# Mutational analysis of a minibinder against a GYD domain protein

The starting design was a helical minibinder of 89 residues, modelled against a GYD domain-containing protein from Methanotrichaceae. All structures and binding outcomes described here were computed, and none was measured experimentally.

Target sequence: MKNYIMLTTLTEEGSRTVKNQPERILQVNKAVESWGAKIVGQYALFGPYDFLTLLQADDDMTILKIAAELGSRGTLKTMTLPAVTIDEFVKGISE

Starting binder sequence: SLSKEEKKELKKEIIKEMAEAFEKKYEEKVKNGELSDKVRANIDKALKDLKKAAENGDANAAFTAYEIMSGYLGRFKDIFNRLDDLVNQ

Predicted starting complex, target first:
């Protein structure tokens, strides 16, 4: 199980959709989980990104497919970072 | 403008059309051997949910099922937009 941080920026179309029907976020989350990722946490942000989503998946290809599908819709763009927990990082460096 | 009852019936019709479109595409991919057992199980569940949403005129449930299935089966933009437009009236 690998960890990922997905940062999302809404397009103008995406911003209108979220303003008018914010439930669409939860509908998309259900799809993301059906496609093989686990959403561990999700936050709306101030600043240059609109959402942060903490994801887990078994492999990189699962996350790449999700990002491609989401990005193909014209409502959002993503930047996705593979990540390890601080505990994993400390343990790995300490070896 | 449409009454609340007229909008409800139109939602049922559009969601039924959506279910038929996904079911046809699904059957084509199964016939061609293109879907794993796990993917087919996910689609079976989403399609069942979409058919139930059609019976109830439940646009939110329909959008959820649509989003799930579209990742496997592609998008039906015209049908999606008709439902979306109706909900936003």
């Amino acid at each position: 199980m690998k960890n990922y941080i997905m940062l999302t920026t809404l397009t103008e179309e995406g911003s209108r959709t979220v303003k008018n029907q914010p439930e669409r976020i939860l509908q998309v989350n259900k799809a993301v989980e059906s496609w093989g990722a686990k959403i561990v946490g999700q936050y709306a942000l101030f600043g240059p990104y609109d959402f942060l989503t903490l994801l887990q998946a078994d492999d990189d290809m699962t996350i790449l497919k999700i990002a491609a599908e989401l990005g193909s819709r014209g409502t959002l763009k993503t930047m996705t970072l593979p990540a390890v927990t601080i505990d994993e990082f400390v343990k790995g460096i300490s070896e | 403008s449409l009454s609340k009852e007229e909008k409800k019936e139109l939602k049922k019709e559009i969601i039924k059309e959506m279910a038929e479109a996904f079911e046809k595409k699904y059957e084509e991919k199964v016939k061609n051997g293109e879907l794993s057992d796990k993917v087919r199980a996910n689609i079976d569940k989403a399609l069942k949910d979409l058919k139930k949403a059609a019976e109830n005129g439940d646009a939110n449930a329909a959008f959820t099922a649509y989003e799930i299935m579209s990742g496997y089966l592609g998008r039906f933009k015209d049908i999606f937009n008709r439902l979306d437009d109706l909900v936003n009236q």

Binder helix 3 supplied most of the interface. Its F63, T64, E67 and I68 lay against target R24, K30, V28 and A31, respectively, while its Y72 rested on target W35. Binder N42 in helix 2 hydrogen-bonded to the backbone of target S34, and helix 4 reached target R24 and Q21.

Each variant was compared with the baseline, the best design up to that point. Mutations always refer to the binder.

## 1. G71->P

G71, in helix 3, only grazed target W35 and E69. The proline variant was predicted to bind more loosely than the baseline. P71 fitted against both residues, but hydrogen bonds from binder S70 to target R73 and from binder Y72 to target S34 disappeared. The rigid ring may have displaced its neighbours.

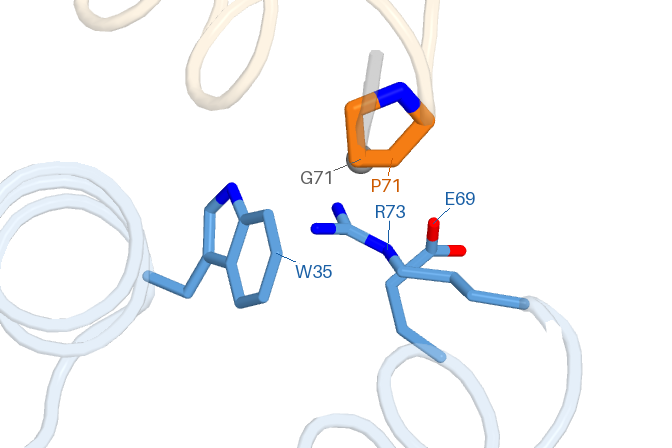
G71->P near target W35, E69 and R73, with the old side chain gray, the new one orange and target residues blue. These views use one predicted model apiece and draw its polar contacts as dashes; the text goes by what most predictions agree on, which may be fewer bonds.

## 2. N60->M + S70->P

In helix 3, N60 hydrogen-bonded to target Q27 and S70 to target R73. With both replaced, predicted binding fell sharply, and no reliable complex was obtained. Proline may have disturbed the helix as well as removing a hydroxyl, but the mutations were not separated.

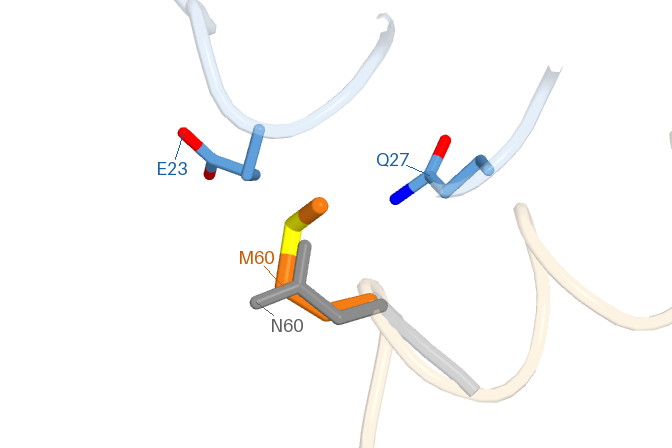
N60->M near target E23 and Q27.

## 3. E67->Y

E67, in helix 3, touched target V28 and formed a salt bridge with target R73. Tyrosine enhanced predicted binding and entered the baseline. Y67 lay across target R24, Q27 and V28, suggesting that broad aromatic coverage of this patch outweighed the lost charge pair.

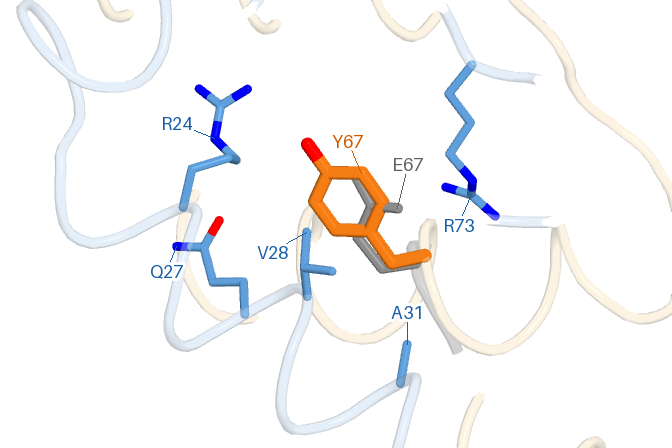
E67->Y among target R24, Q27, V28, A31 and R73.

## 4. F63->Y

F63, in helix 3, rested against target R24. The tyrosine variant was predicted to bind about as tightly as the baseline and was not retained. Y63 added a hydrogen bond to R24 and contact with target Q27, which binder T64 ceased to touch. These changes may have cancelled out.

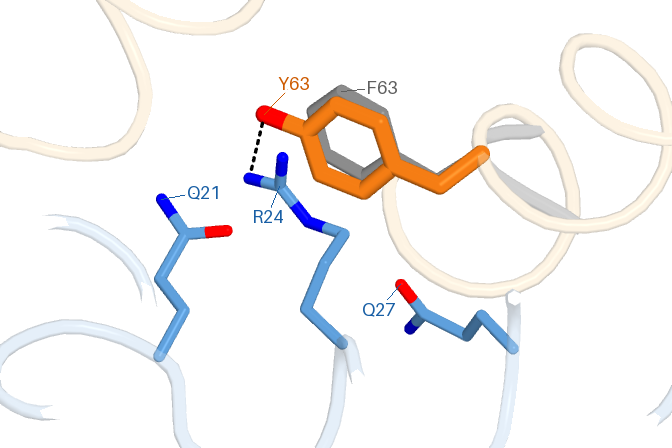
F63->Y near target Q21, R24 and Q27.

## 5. N42->H + F63->Y + R75->N

N42 bonded to the backbone of target S34, F63 contacted target R24, and loop residue R75 bonded to target S72 near the like-charged target R73. Together, the mutations lowered predicted binding. Y63 again bonded to R24, but H42 only brushed S34 and N75 had no persistent partner. Since F63->Y alone was neutral, the losses at 42 and 75 were the likelier causes.

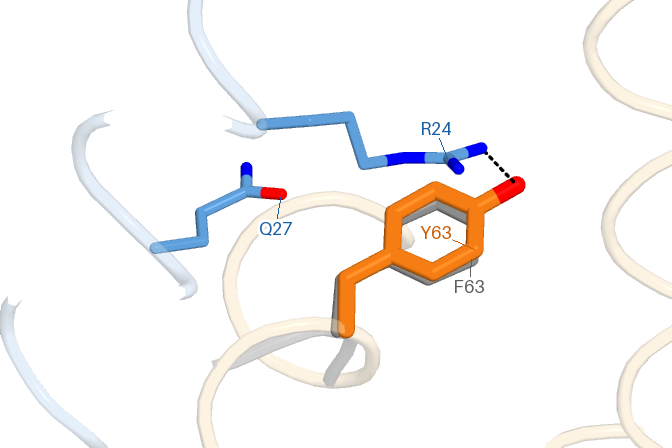
F63->Y beside target R24 and Q27.

## 6. N42->T + F63->D

This pair replaced the asparagine bonded to target S34 and the ring against target R24. Predicted binding was greatly diminished, and the binder could not be placed with confidence. Although aspartate can pair with arginine, both shorter side chains may have fallen short of their partners.

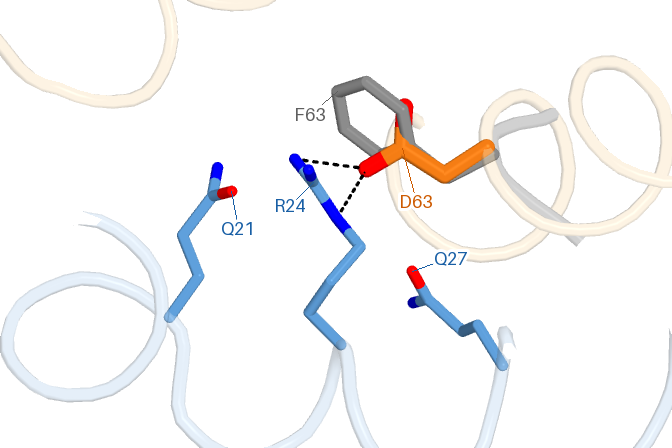
F63->D near target Q21, R24 and Q27.

## 7. N42->Q

Glutamine lengthened the amide side chain that bonded to the backbone of target S34. The result was a looser predicted binder. Q42 touched S34 without that bond, and binder R75 traded its bond to the backbone of target S72 for a salt bridge with target E69. Asparagine's length apparently suited the geometry better.

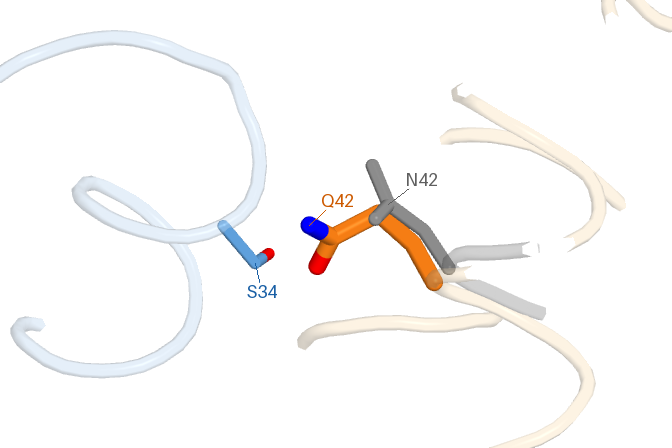
N42->Q beside target S34.

## 8. N42->F + Y67->D

N42 supplied the bond to target S34, and Y67 covered target R24, Q27 and V28. Changing both caused a steep drop in predicted binding and left no dependable binding mode. Loss of either the amide or the central ring could have contributed.

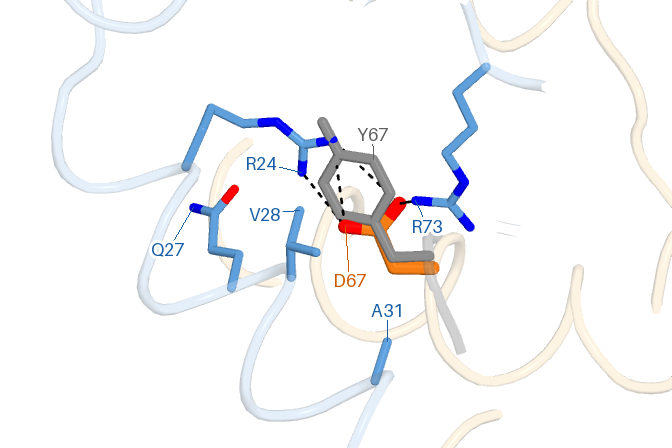
Y67->D among target R24, Q27, V28, A31 and R73.

## 9. D84->S

D84, in helix 4, formed a salt bridge with target R24. Serine greatly diminished predicted binding, and the model settled on no credible complex. This small, neutral residue probably could not maintain the link to R24.

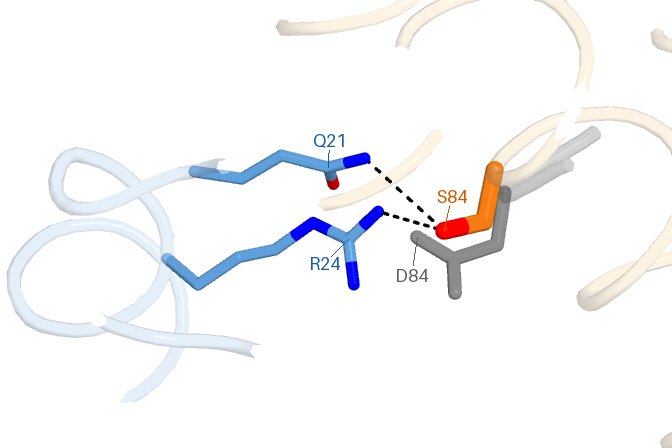
D84->S near target Q21 and R24.

## 10. Y72->F

Y72, in helix 3, contacted target W35 and hydrogen-bonded to the backbone of target S34. The phenylalanine variant was a tighter predicted binder and became the baseline. F72 kept the W35 contact, and binder R75 came to lie against target R73. The ring seemed to matter more than the hydroxyl, whose bond may not have repaid the cost of shedding water.

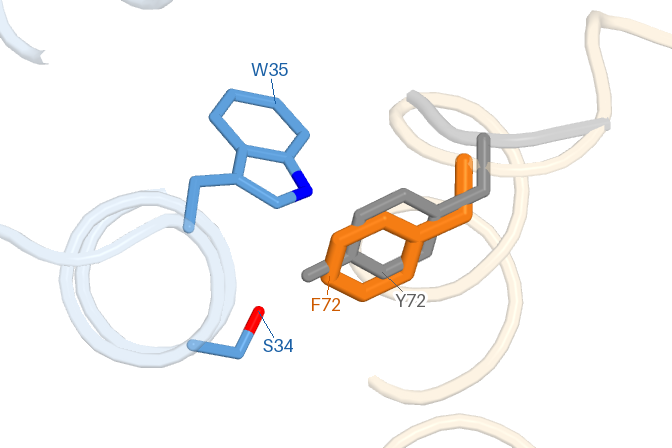
Y72->F beside target S34 and W35.

## 11. N60->K

N60 hydrogen-bonded to target Q27. With lysine there, predicted binding held level, and the baseline stood. K60 formed a salt bridge with target E23 and bonded to Q27 through the backbone. A charge pair at the interface edge may have added little in competition with water.

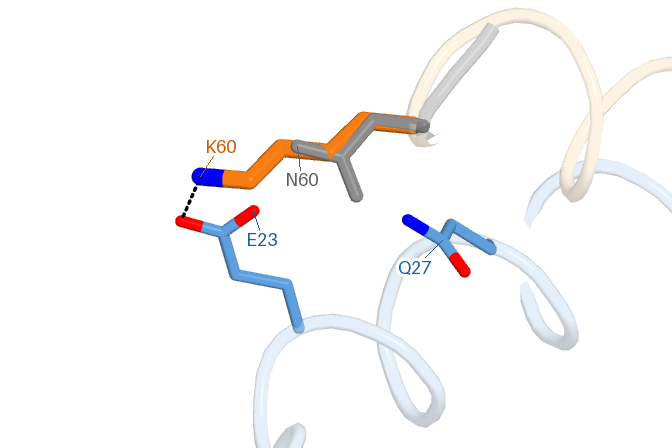
N60->K near target E23 and Q27.

## 12. Y67->E

This reversion removed the ring spanning target R24, Q27 and V28. Predicted binding was diminished. E67 regained its salt bridge with target R73 but kept only V28 from that patch, again suggesting that coverage mattered more than charge.

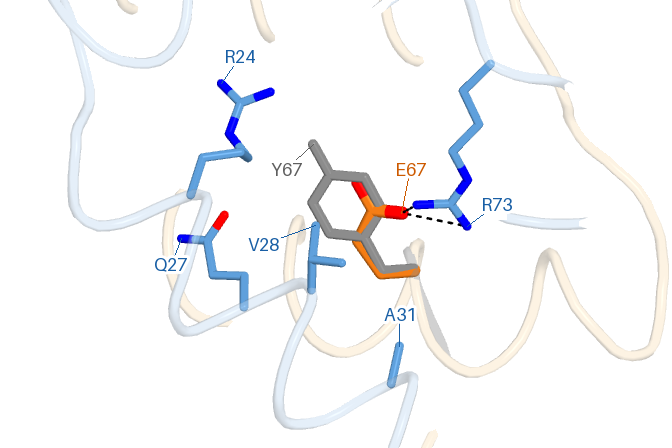
Y67->E among target R24, Q27, V28, A31 and R73.

## 13. S70->G

S70 hydrogen-bonded to target R73. The glycine variant was predicted to bind far more loosely. G70 scarcely reached the target, binder F72 left target W35, and binder R75 lost contacts with target S72. Besides removing the hydroxyl, placing one glycine beside another probably loosened the helix.

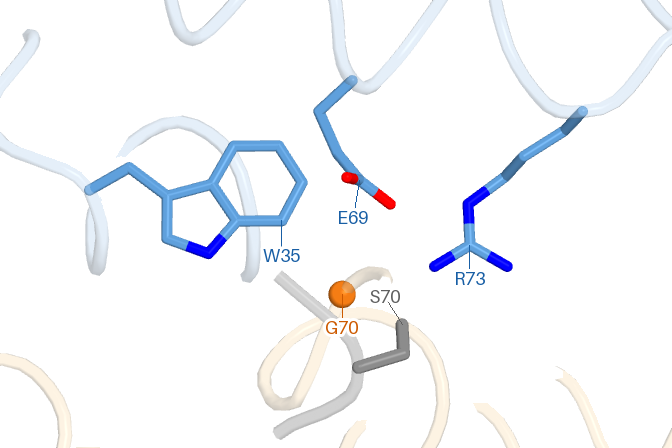
S70->G near target W35, E69 and R73.

## 14. G71->P + N88->M

G71 lightly touched target W35, E69 and R73, while N88 in helix 4 bonded to target Q21. Predicted binding rose, and both mutations were carried forward. P71 sat against W35 and E69, and M88 stretched over target T17, N20 and Q21.

Proline alone had been unfavorable in variant 1, so methionine's wider contact may have driven the gain. However, the baseline had since acquired Y67 and F72, and neither mutation was isolated in that setting.

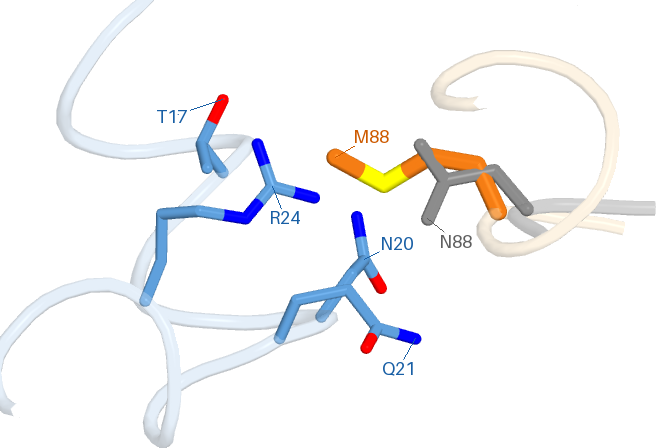
N88->M near target T17, N20, Q21 and R24.

## 15. D84->H

D84 still paired with target R24. Histidine diminished predicted binding. H84 hydrogen-bonded to R24 and touched target T17, while binder M88 lost contact with target Q21. The new contacts apparently preserved the attachment better than serine had, without fully replacing the salt bridge.

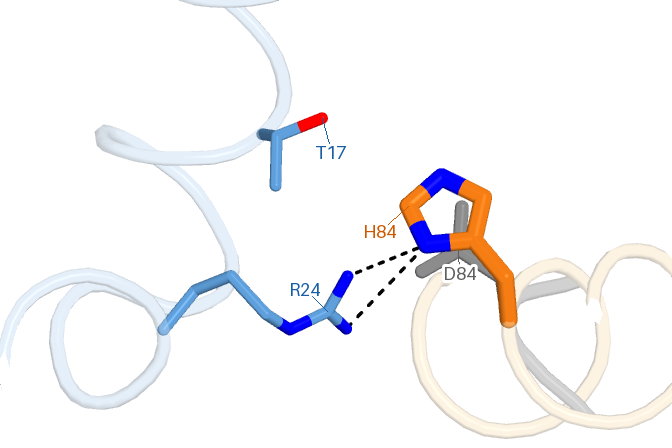
D84->H beside target T17 and R24.

## 16. N42->H + N60->V + F80->L

N42 and N60 bonded to target S34 and Q27, and F80 in helix 4 skimmed target R24. The triple variant was a much looser predicted binder, with no trustworthy docked structure. Both side-chain amides were gone and a ring had been removed, but no single cause could be assigned.

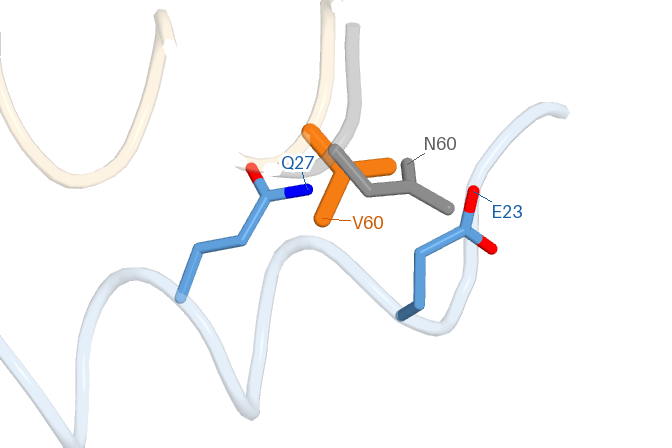
N60->V near target E23 and Q27.

## 17. Y66->F

Y66, in helix 3, made only marginal contact with target R73. Removing its hydroxyl lowered predicted binding. F66 was similarly peripheral, so the contacts did not explain the result.

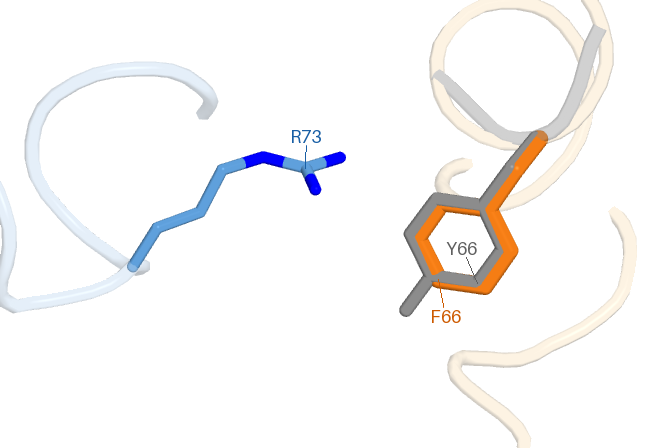
Y66->F near target R73.

## 18. N60->G + A61->E + D84->H

N60 bonded to target Q27, its neighbour A61 had no lasting target contact, and D84 paired with target R24. Predicted binding was enhanced, and all three mutations were kept. G60 just reached Q27, and E61 remained out of contact. H84 again engaged target T17 and R24, while binder M88 gained a backbone hydrogen bond to target N20.

Histidine alone had been unfavorable on this same baseline, so the gain depended on one or both helix 3 mutations, perhaps acting with H84. The contacts did not reveal how.

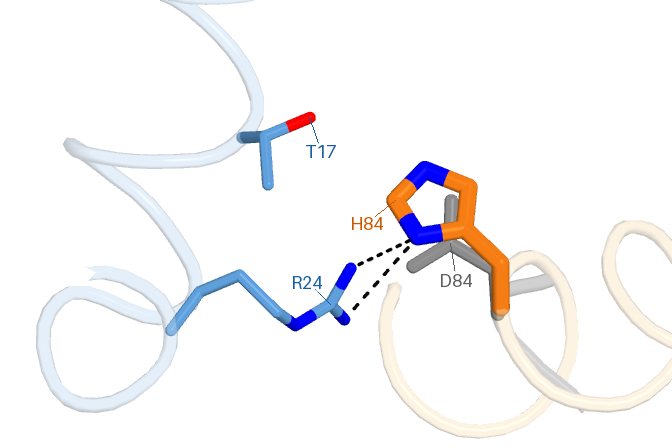
D84->H with target T17 and R24.

## The final design

Variant 18 was the best overall, with a confidently modelled interface and far better predicted binding than the start. It carried N60->G + A61->E + E67->Y + G71->P + Y72->F + D84->H + N88->M.

Final binder sequence: SLSKEEKKELKKEIIKEMAEAFEKKYEEKVKNGELSDKVRANIDKALKDLKKAAENGDAGEAFTAYYIMSPFLGRFKDIFNRLHDLVMQ

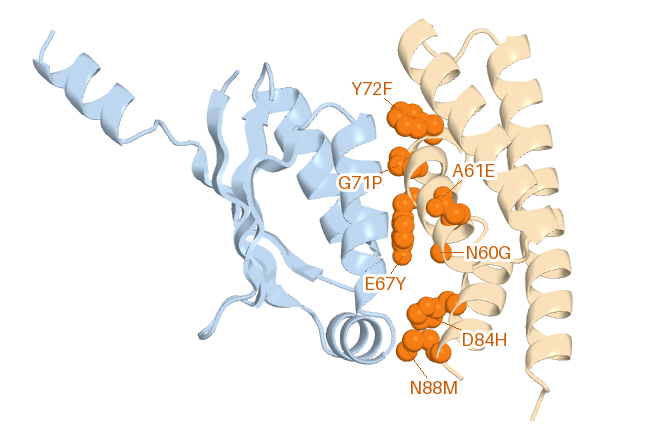
The final complex, with the target pale blue, the binder pale orange and side chains that differ from the start as orange spheres.

## What the target wants from a binder

The predictions favored aromatic coverage from helix 3: tyrosine at binder position 67 across target R24, Q27 and V28, and phenylalanine at 72 against target W35. Either ring served at 63, beside R24. Binder T64 and I68 covered target K30, A31 and S34 in both the first and final designs but were never varied.

The favored polar anchors were binder N42, bonded to the backbone of target S34, and binder S70, bonded to target R73. Position 84 appeared to need a side chain that engaged target R24, either aspartate or, alongside G60 and E61, histidine. Binder P71 and M88 were favored as a pair, and position 60 tolerated lysine.

The predictions argued against replacing N42, putting glycine at 70 or serine at 84, removing the hydroxyl at 66, and exchanging the central rings for acids. An added hydrogen bond or salt bridge did not by itself ensure better predicted binding.